# A nanobody against a DUF6968 domain-containing protein

Target: MPGSRFLSGSDAMIILTHRLRLQSPQGERAIEIAIHQPEPDDRCWTCAYSIGWPDRTRKSQAYGLDALQALVMALQKIGSEIYTSDHHRSGSLRAEGDERGYGFPVPQGLKDMVIGSDADLV

Starting nanobody, numbered sequentially like the target: QVQLQESGGGLVQAGGSLRLSCAASGRTSGIFIMAWFRQTPGKEREFVAAILLKNGLTLYADSVKGRLTISRGNAKNTVSLQMNVLKPDDTAVYYCAAVRLGSGGFQSYWGQGTQVTVSS

The predicted pose of the binder on its target:
């Protein structure tokens, strides 16, 4: 069980589940993205998330001065990880129902990489 | 400086509905997300729902999924929270919040809140 890519490492409630589709010769595979409720952390707020890549579940967190800022930073980190992934670069990664973008904002330094409706989020 | 004005709170019987509204005014260019949080006495502020204004992506706390719906309003930088099949557990002060992206980074803003009371 330790290191399982299907397990969340956070006790905070999930506030978003989002699916992408990953194409392979063996068919489609769902990539599950989860964002957890922002929580206070000392003098800031933290927002944990996970991306269920096929070989390893990526678990990380973002920080903000309040709960909503922490959530925004998590959304941007997820967007960055998607657009810099080998799966995006190879063209194997798809939005669940909209192939025009993944639905996550990215930092300004990555704005030239975004596709479709994601360009509206920068 | 962004000001957020909530409206639509009140008293409603369990099973009933309310529609909350929030309008942003002031320096609103660059607001890209608006959200609802709620708080009961003695508890920390809890995420309810958010919407990215430009593409309509919505996020919901698991506890409200299927009953509460966030949407963009008719006016620019306005959001609504349609609250259906209300339960006593939904009683709280509901806060509107927004994040604006400016040249100096992210700036967040919070409304003063509107009371929702669900009676049995």
């Amino acid at each position: 069980m330790p290191g399982s890519r299907f397990l969340s490492g956070s006790d905070a409630m999930i506030i978003l589940t989002h699916r992408l589709r990953l194409q392979s010769p063996q068919g489609e595979r769902a990539i599950e993205i989860a964002i957890h409720q922002p929580e206070p952390d000392d003098r800031c707020w933290t927002c944990a998330y996970s991306i269920g890549w096929p070989d390893r579940t990526r678990k990380s967190q973002a920080y903000g001065l309040d709960a909503l800022q922490a959530l925004v930073m998590a959304l941007q980190k997820i967007g960055s990880e998607i657009y810099t992934s080998d799966h995006h670069r190879s063209g194997s990664l798809r939005a669940e129902g909209d192939e025009r973008g993944y639905g996550f904002p990215v930092p300004q330094g990555l704005k030239d990489m975004v596709i479709g409706s994601d360009a509206d989020l920068v | 400086q962004v000001q957020l004005q909530e409206s639509g709170g009140g008293l409603v019987q369990a099973g009933g509905s309310l529609r909350l509204s929030c309008a942003a005014s002031g320096r609103t260019s660059g607001i890209f997300i608006m959200a609802w949080f709620r708080q009961t006495p003695g508890k920390e502020r809890e995420f309810v729902a958010a919407i990215l204004l430009k593409n309509g992506l919505t996020l919901y706390a698991d506890s409200v999924k299927g009953r509460l719906t966030i949407s963009r309003g008719n006016a620019k930088n306005t959001v609504s929270l349609q609250m259906n099949v209300l339960k006593p557990d939904d009683t709280a002060v509901y806060y509107c919040a927004a994040v604006r992206l400016g040249s100096g980074g992210f700036q967040s803003y919070w409304g003063q809140g509107t009371q929702v009371t669900v009676s049995s």

All structures and changes in binding described here are computed predictions, not measurements.

## CDR3 and the central target helix

Does F106Q make a stronger binder than the starting design, a weaker one, or neither?

Result: A stronger binder is predicted, and this mutant becomes the running best, the base and comparison for what follows. In CDR3, F106 lies against target V72, M73 and Q76. Glutamine keeps the V72 contact and hydrogen-bonds to Q76, which may suit this partly polar patch.

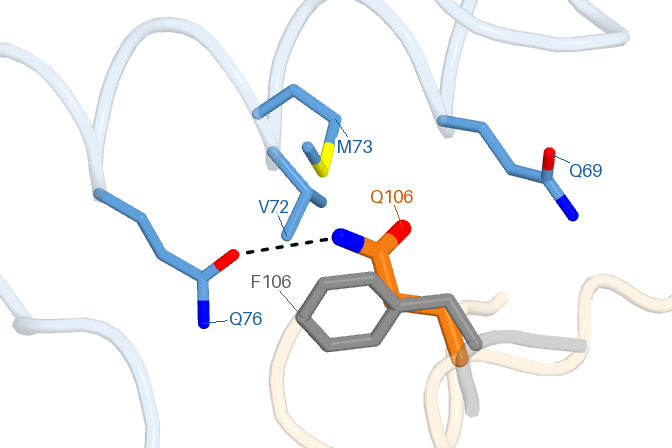
F106Q beside target V72, M73 and Q76, with the old side chain gray, the new one orange and target residues blue. Throughout, dashed lines are the polar contacts of just the one model drawn; only those that persist from model to model count as bonds in the text.

Is F32W/N55I/L59V likely to gain or lose affinity?

Result: Likely to lose a great deal, so it is dropped. In CDR1, W32 trades target L121 for V122. In CDR2, I55 cannot make asparagine's hydrogen bond to the target G103 backbone, and the shorter V59 loses target I15 and L71. Binder Y60 also loses its backbone bond to I15, suggesting a loosened strand contact.

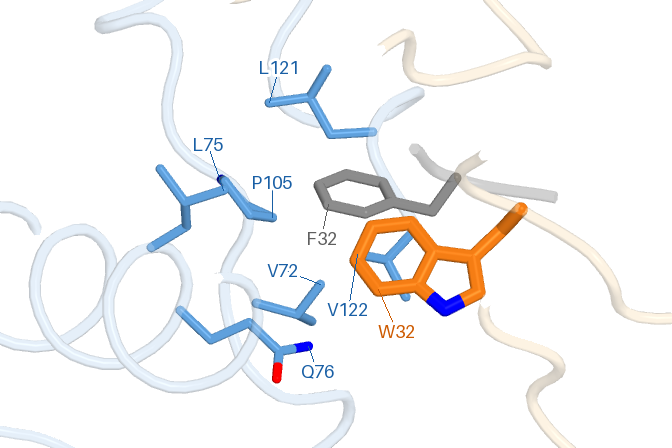
F32W with target V72, P105, L121 and V122.

Does N55S/L57I/S108L tend to improve or spoil binding?

Result: It improves predicted binding and becomes the running best. In CDR2, S55 gives up the bond to target G103, while I57 extends from target L16 to H18 and G103. In CDR3, L108 replaces hydrogen bonds to target D66 and Q69 with packing against L68 and Q69. Added nonpolar contact may outweigh the lost bonds, though no change is isolated.

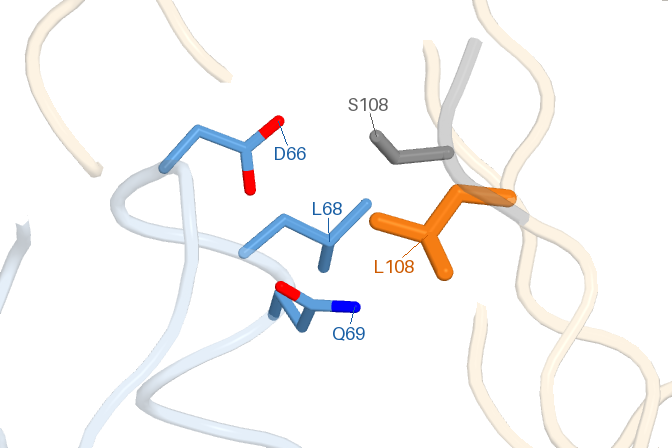
S108L with target D66, L68 and Q69.

Is G102I/Q106S/L108S a stronger binder, a weaker one, or unchanged?

Result: Far weaker in prediction. Within CDR3, I102 finds no lasting partner, S106 loses target V72 and Q76, and S108 regains the bond to target D66 but leaves L68 and Q69. Two small serines probably cover the helix poorly.

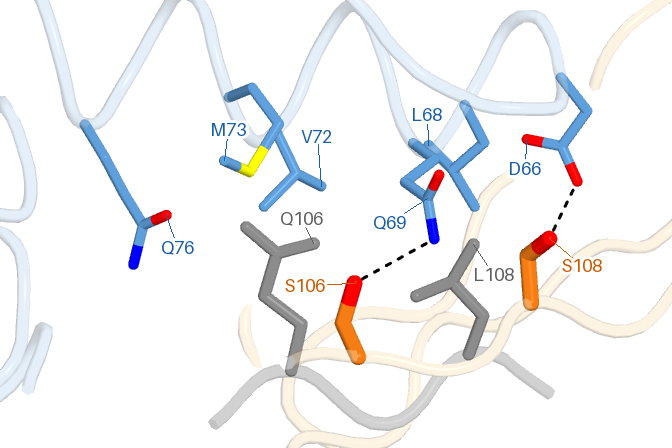
L108S and Q106S with target D66, L68, V72 and Q76.

Should Q106V gain or lose affinity?

Result: Likely neither, and the running best stays. Valine gives up the hydrogen bond to target Q76 and rests against V72 and M73. The bond therefore seems dispensable when a compact nonpolar side chain takes its place.

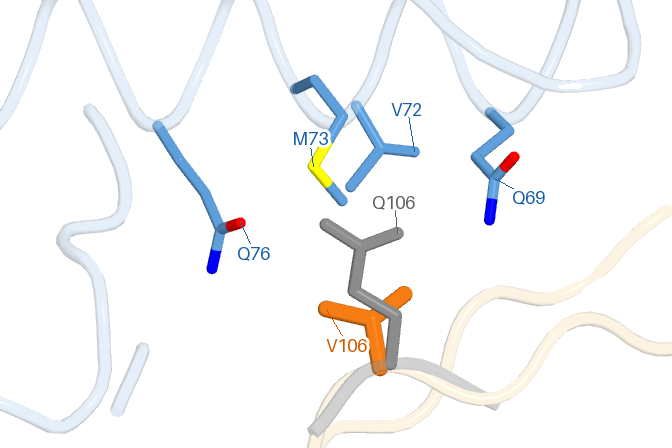
Q106V with target V72, M73 and Q76.

Does I33M/L101D/Q106F improve or spoil binding?

Result: The prediction shows neither, so it is not kept. M33 in CDR1 only grazes the target helix, as isoleucine does. In CDR3, D101 replaces faint contacts with a salt bridge to target K111, and F106 touches target V72 and Q76 without the hydrogen bond. Binder F32 loses V72, so gains and losses may cancel.

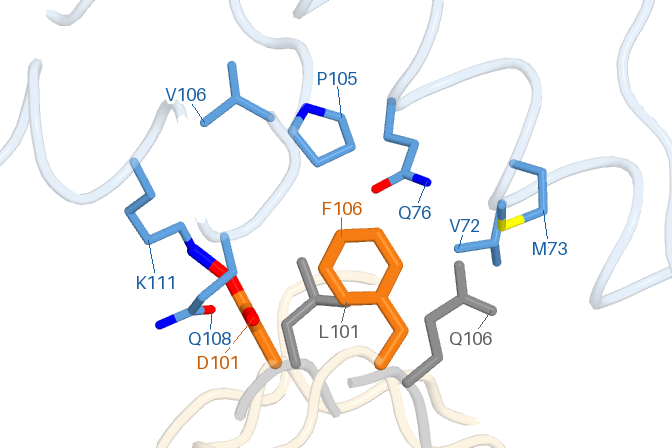
Q106F and L101D with target V72, Q76 and K111.

## CDR2 and its neighboring loops

Does L52H give a stronger binder, a weaker one, or no change?

Result: A far weaker binder is predicted. L52 in CDR2 sits against target L75, whereas the histidine mutant cannot be reliably placed on the target. A polar ring probably fits this nonpolar spot badly.

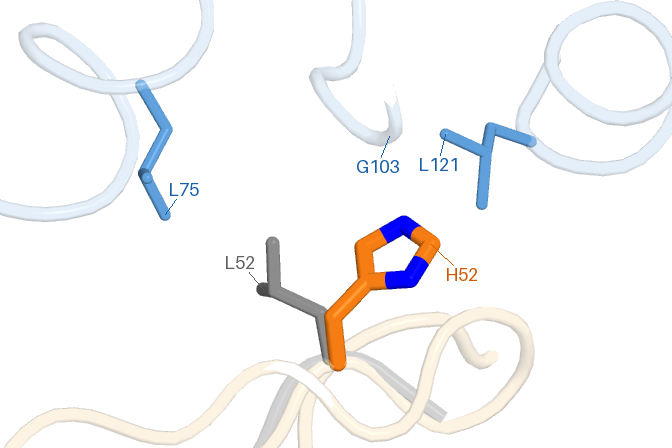
L52H, overlaid on the earlier design's pose, with target L75, G103 and L121.

Is L59I/L101D/G102Y likely to gain or lose affinity?

Result: Likely to lose heavily. I59 keeps target I15 and L16 and adds L71 and L75. D101 again pairs with target K111, while Y102 loses glycine's faint touch on target Q108. These contacts do not explain the loss, though branching at binder 59 or lost flexibility at 102 could contribute.

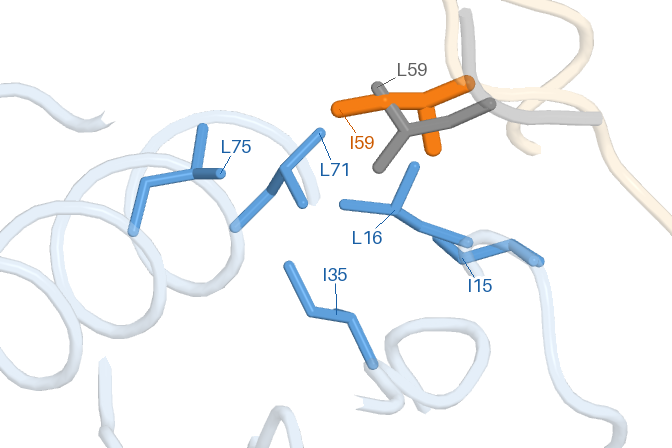
L59I with target I15, L16, L71 and L75.

Does I57Y tend to improve or spoil binding?

Result: It badly spoils predicted binding. I57 fits between target L16, H18 and G103, and with tyrosine no dependable arrangement emerges. Since leucine and isoleucine are both accommodated, the larger ring may simply lack room.

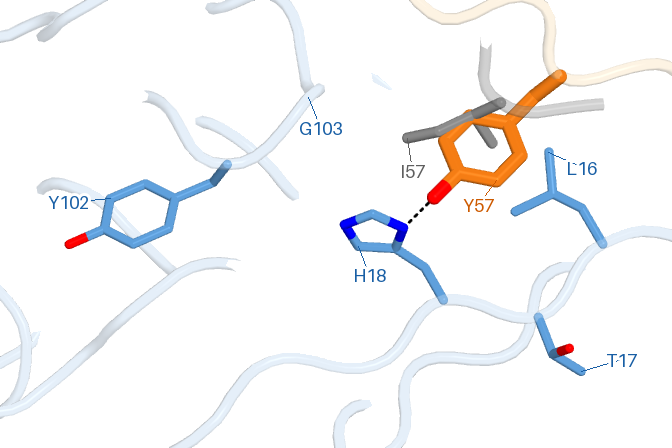
I57Y with target L16, H18 and G103.

Is S55N/S103G/L108A stronger, weaker, or unchanged as a binder?

Result: Far weaker, by prediction. N55 restores the bond to the target G103 backbone, and binder 103 in CDR3 skims target Q108 either way. A108 loses Q69 and scarcely reaches L68 on the target. As with L108S, shrinking this leucine is a plausible cause, but it is not tested alone.

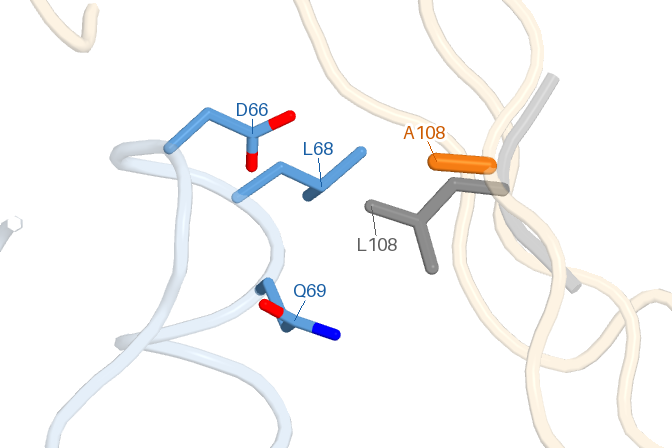
L108A with target D66, L68 and Q69.

## CDR1 and the surrounding contacts

Should I33L/L101Q/Q106V gain or lose affinity?

Result: It is expected to gain, and becomes the running best. L33 stays in light contact with the helix. V106 holds target V72, while Q101, replacing a loosely engaged leucine, takes over the hydrogen bond to target Q76. Binder L52 also gains target P105, and S55 bonds to the target G103 backbone. Q106V alone is neutral, so the benefit probably needs one or both companions.

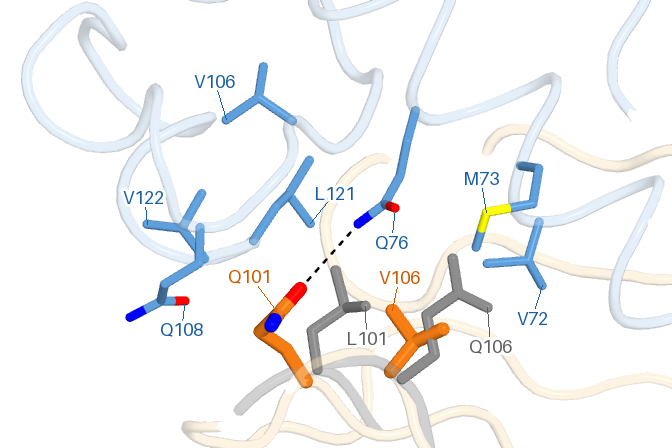
Q106V and L101Q with target V72, M73 and Q76.

Does F32Y/L59H/V106I improve or spoil binding?

Result: It severely spoils predicted binding, leaving no trustworthy model of the complex. The original side chains cover target V72 and P105 (F32), I15 and L16 (L59), and V72 (V106). Adding polarity at two such nonpolar contacts may be responsible, but the changes cannot be separated.

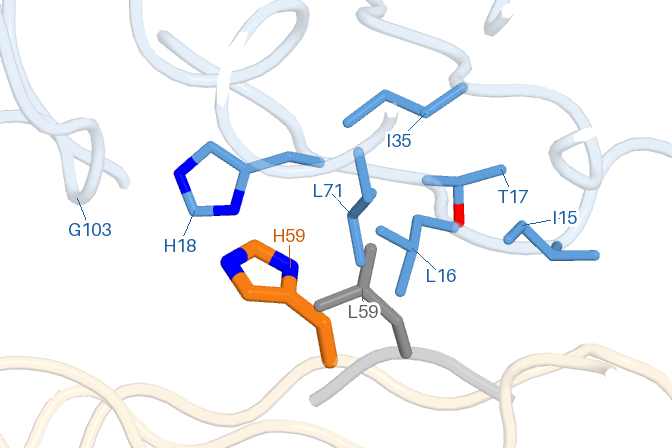
L59H with target I15, L16 and L71.

Does L33R/T58F/V99I make a stronger binder, a weaker one, or neither?

Result: A far weaker one is predicted, with its placement uncertain. Beforehand, L33 brushes target L68 and L75, T58 in CDR2 brushes I15 and L16, and V99 in CDR3 presses against L68 and V72. All three grow, and arginine brings charge to a nonpolar face, so crowding or buried charge is plausible.

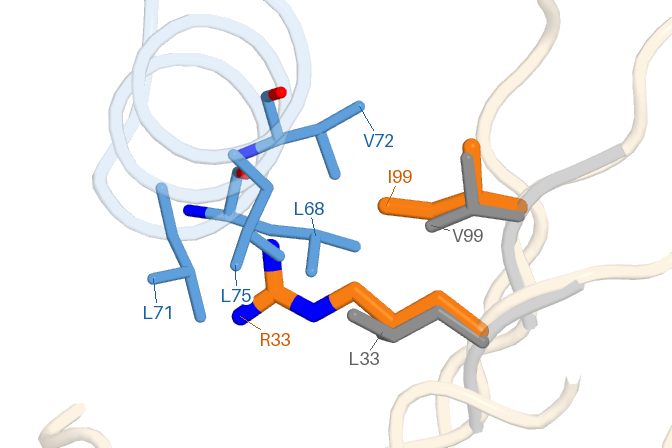
L33R and V99I, overlaid on the earlier design's pose, with target L68, V72 and L75.

Is F32E/S55N/L59M likely to gain or lose affinity?

Result: Likely to lose. E32 leaves target V72 and only grazes P105 and K111. N55 keeps the backbone bond to target G103 without serine's close fit. M59 adds target L71 and L75, apparently too little to offset the lost aromatic contact and the loosening of binder L52, K54 and I57.

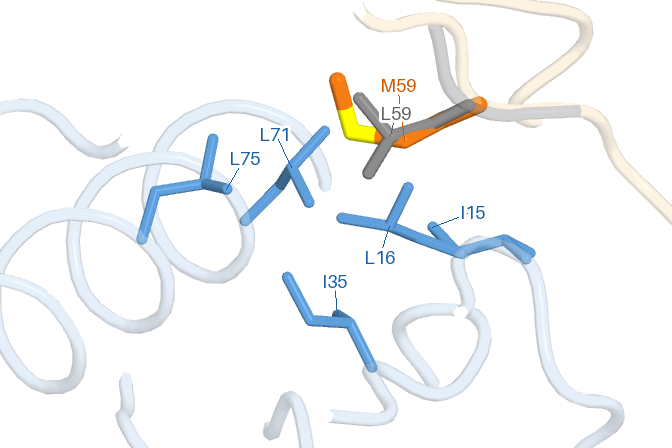
L59M with target I15, L16, L71 and L75.

Does Q101T tend to improve or spoil binding?

Result: It seems to do neither in prediction, so Q101 stays. Threonine exchanges the hydrogen bond to target Q76 for contact with V122, again suggesting that this bond is replaceable.

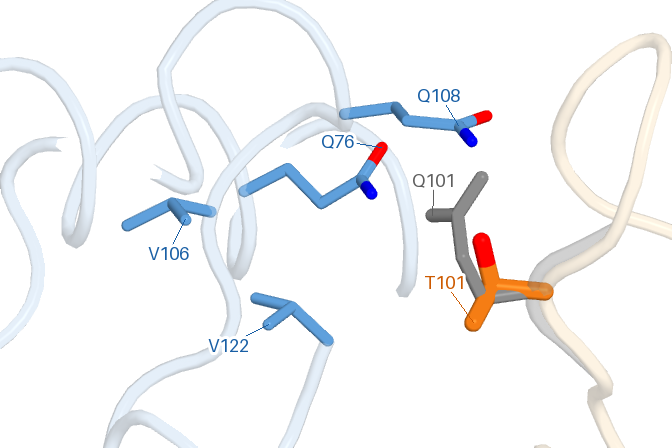
Q101T with target Q76 and V122.

## The tips of CDR3 and CDR2

Is G102I/S103K/V106T a stronger binder, a weaker one, or unchanged?

Result: Essentially no change is predicted, and it is not adopted. Binder I102 and K103 only skim target Q108, while T106 loosens valine's hold on target V72. This stretch appears tolerant, which makes G102I an unlikely sole cause of the G102I/Q106S/L108S loss.

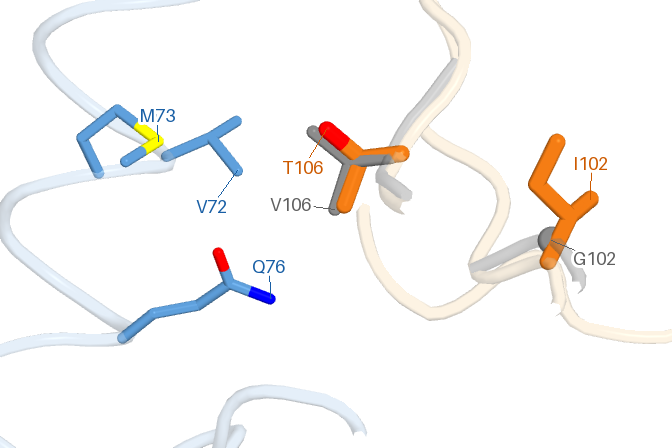
V106T and G102I, with target V72, M73 and Q76.

Should L52I/I57S/L59H gain or lose affinity?

Result: It is expected to lose sharply, and no binding position is reliably found. L52 contacts target L75 and P105, I57 contacts L16, H18, G103 and F104, and L59 contacts I15 and L16. Reshaping the first and making the other two polar probably breaks up CDR2's hydrophobic surface.

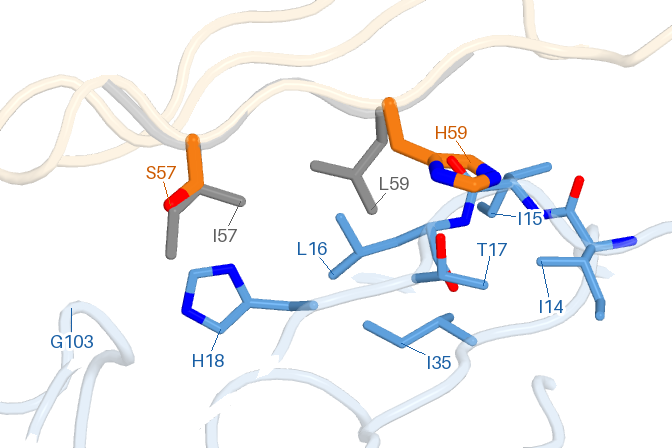
L59H and I57S, overlaid on the earlier design's pose, with target I15, L16, H18 and G103.

Does F32Y/A50V/K54S improve or spoil binding?

Result: It greatly spoils predicted binding. Y32 shifts from target V72 toward L121. In CDR2, V50 firms up contact with target L71, and S54 swaps lysine's packing against target D120 and L121 for hydrogen bonds to D120 and the S117 backbone. Binder L52 loses target P105 and S55 loses G103, so the new bonds may not repay the disturbed fit.

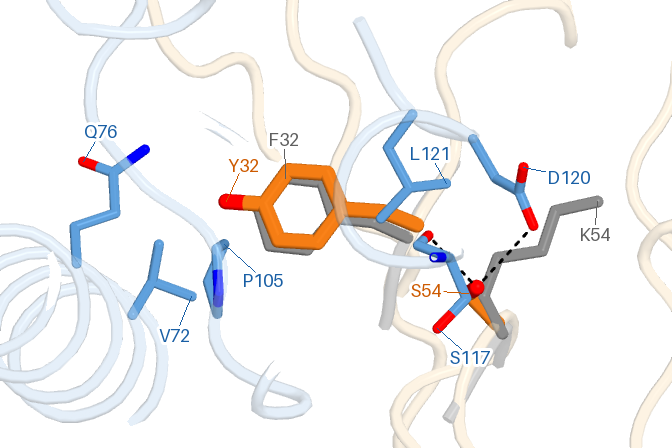
F32Y and K54S with target V72, P105, S117, D120 and L121.

## The whole interface

The overall best carries I33L/N55S/L57I/L101Q/F106V/S108L. It is predicted to bind far better than the starting design, with a confidently modelled interface.

Final nanobody: QVQLQESGGGLVQAGGSLRLSCAASGRTSGIFLMAWFRQTPGKEREFVAAILLKSGITLYADSVKGRLTISRGNAKNTVSLQMNVLKPDDTAVYYCAAVRQGSGGVQLYWGQGTQVTVSS

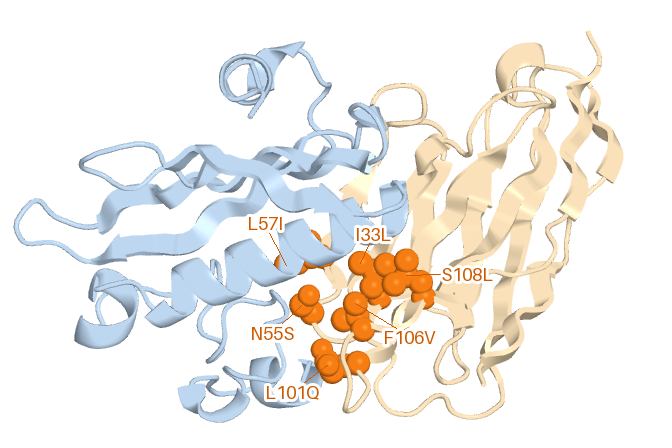
The final complex, with the target pale blue, the binder pale orange and side chains that differ from the start as orange spheres.

The predictions favor nonpolar cover of the target helix around L68, L71, V72 and L75. This comes from binder F32, L52, V99 and L108, supported by framework F37, F47 and W110. At binder 108, designs with leucine fare better than those with serine or alanine, though always alongside other changes.

Against target I15, L16 and H18, the predictions favor medium aliphatic side chains, binder I57 and L59, with Y60 bonding backbone to backbone with I15. Small S55 fits beside target G103, and K54 lies along target D120 and L121.

There is more freedom at binder 101 to 103 and 106. Glutamine or threonine serves at 101, and glutamine or valine at 106.

The clearest things to avoid are histidine at binder 52 and tyrosine at 57, each very damaging alone in prediction. Every mutant replacing F32 or L59 also fares worse, although none isolates those changes. Overall, the predictions favor preserving a close hydrophobic fit over adding hydrogen bonds or charge.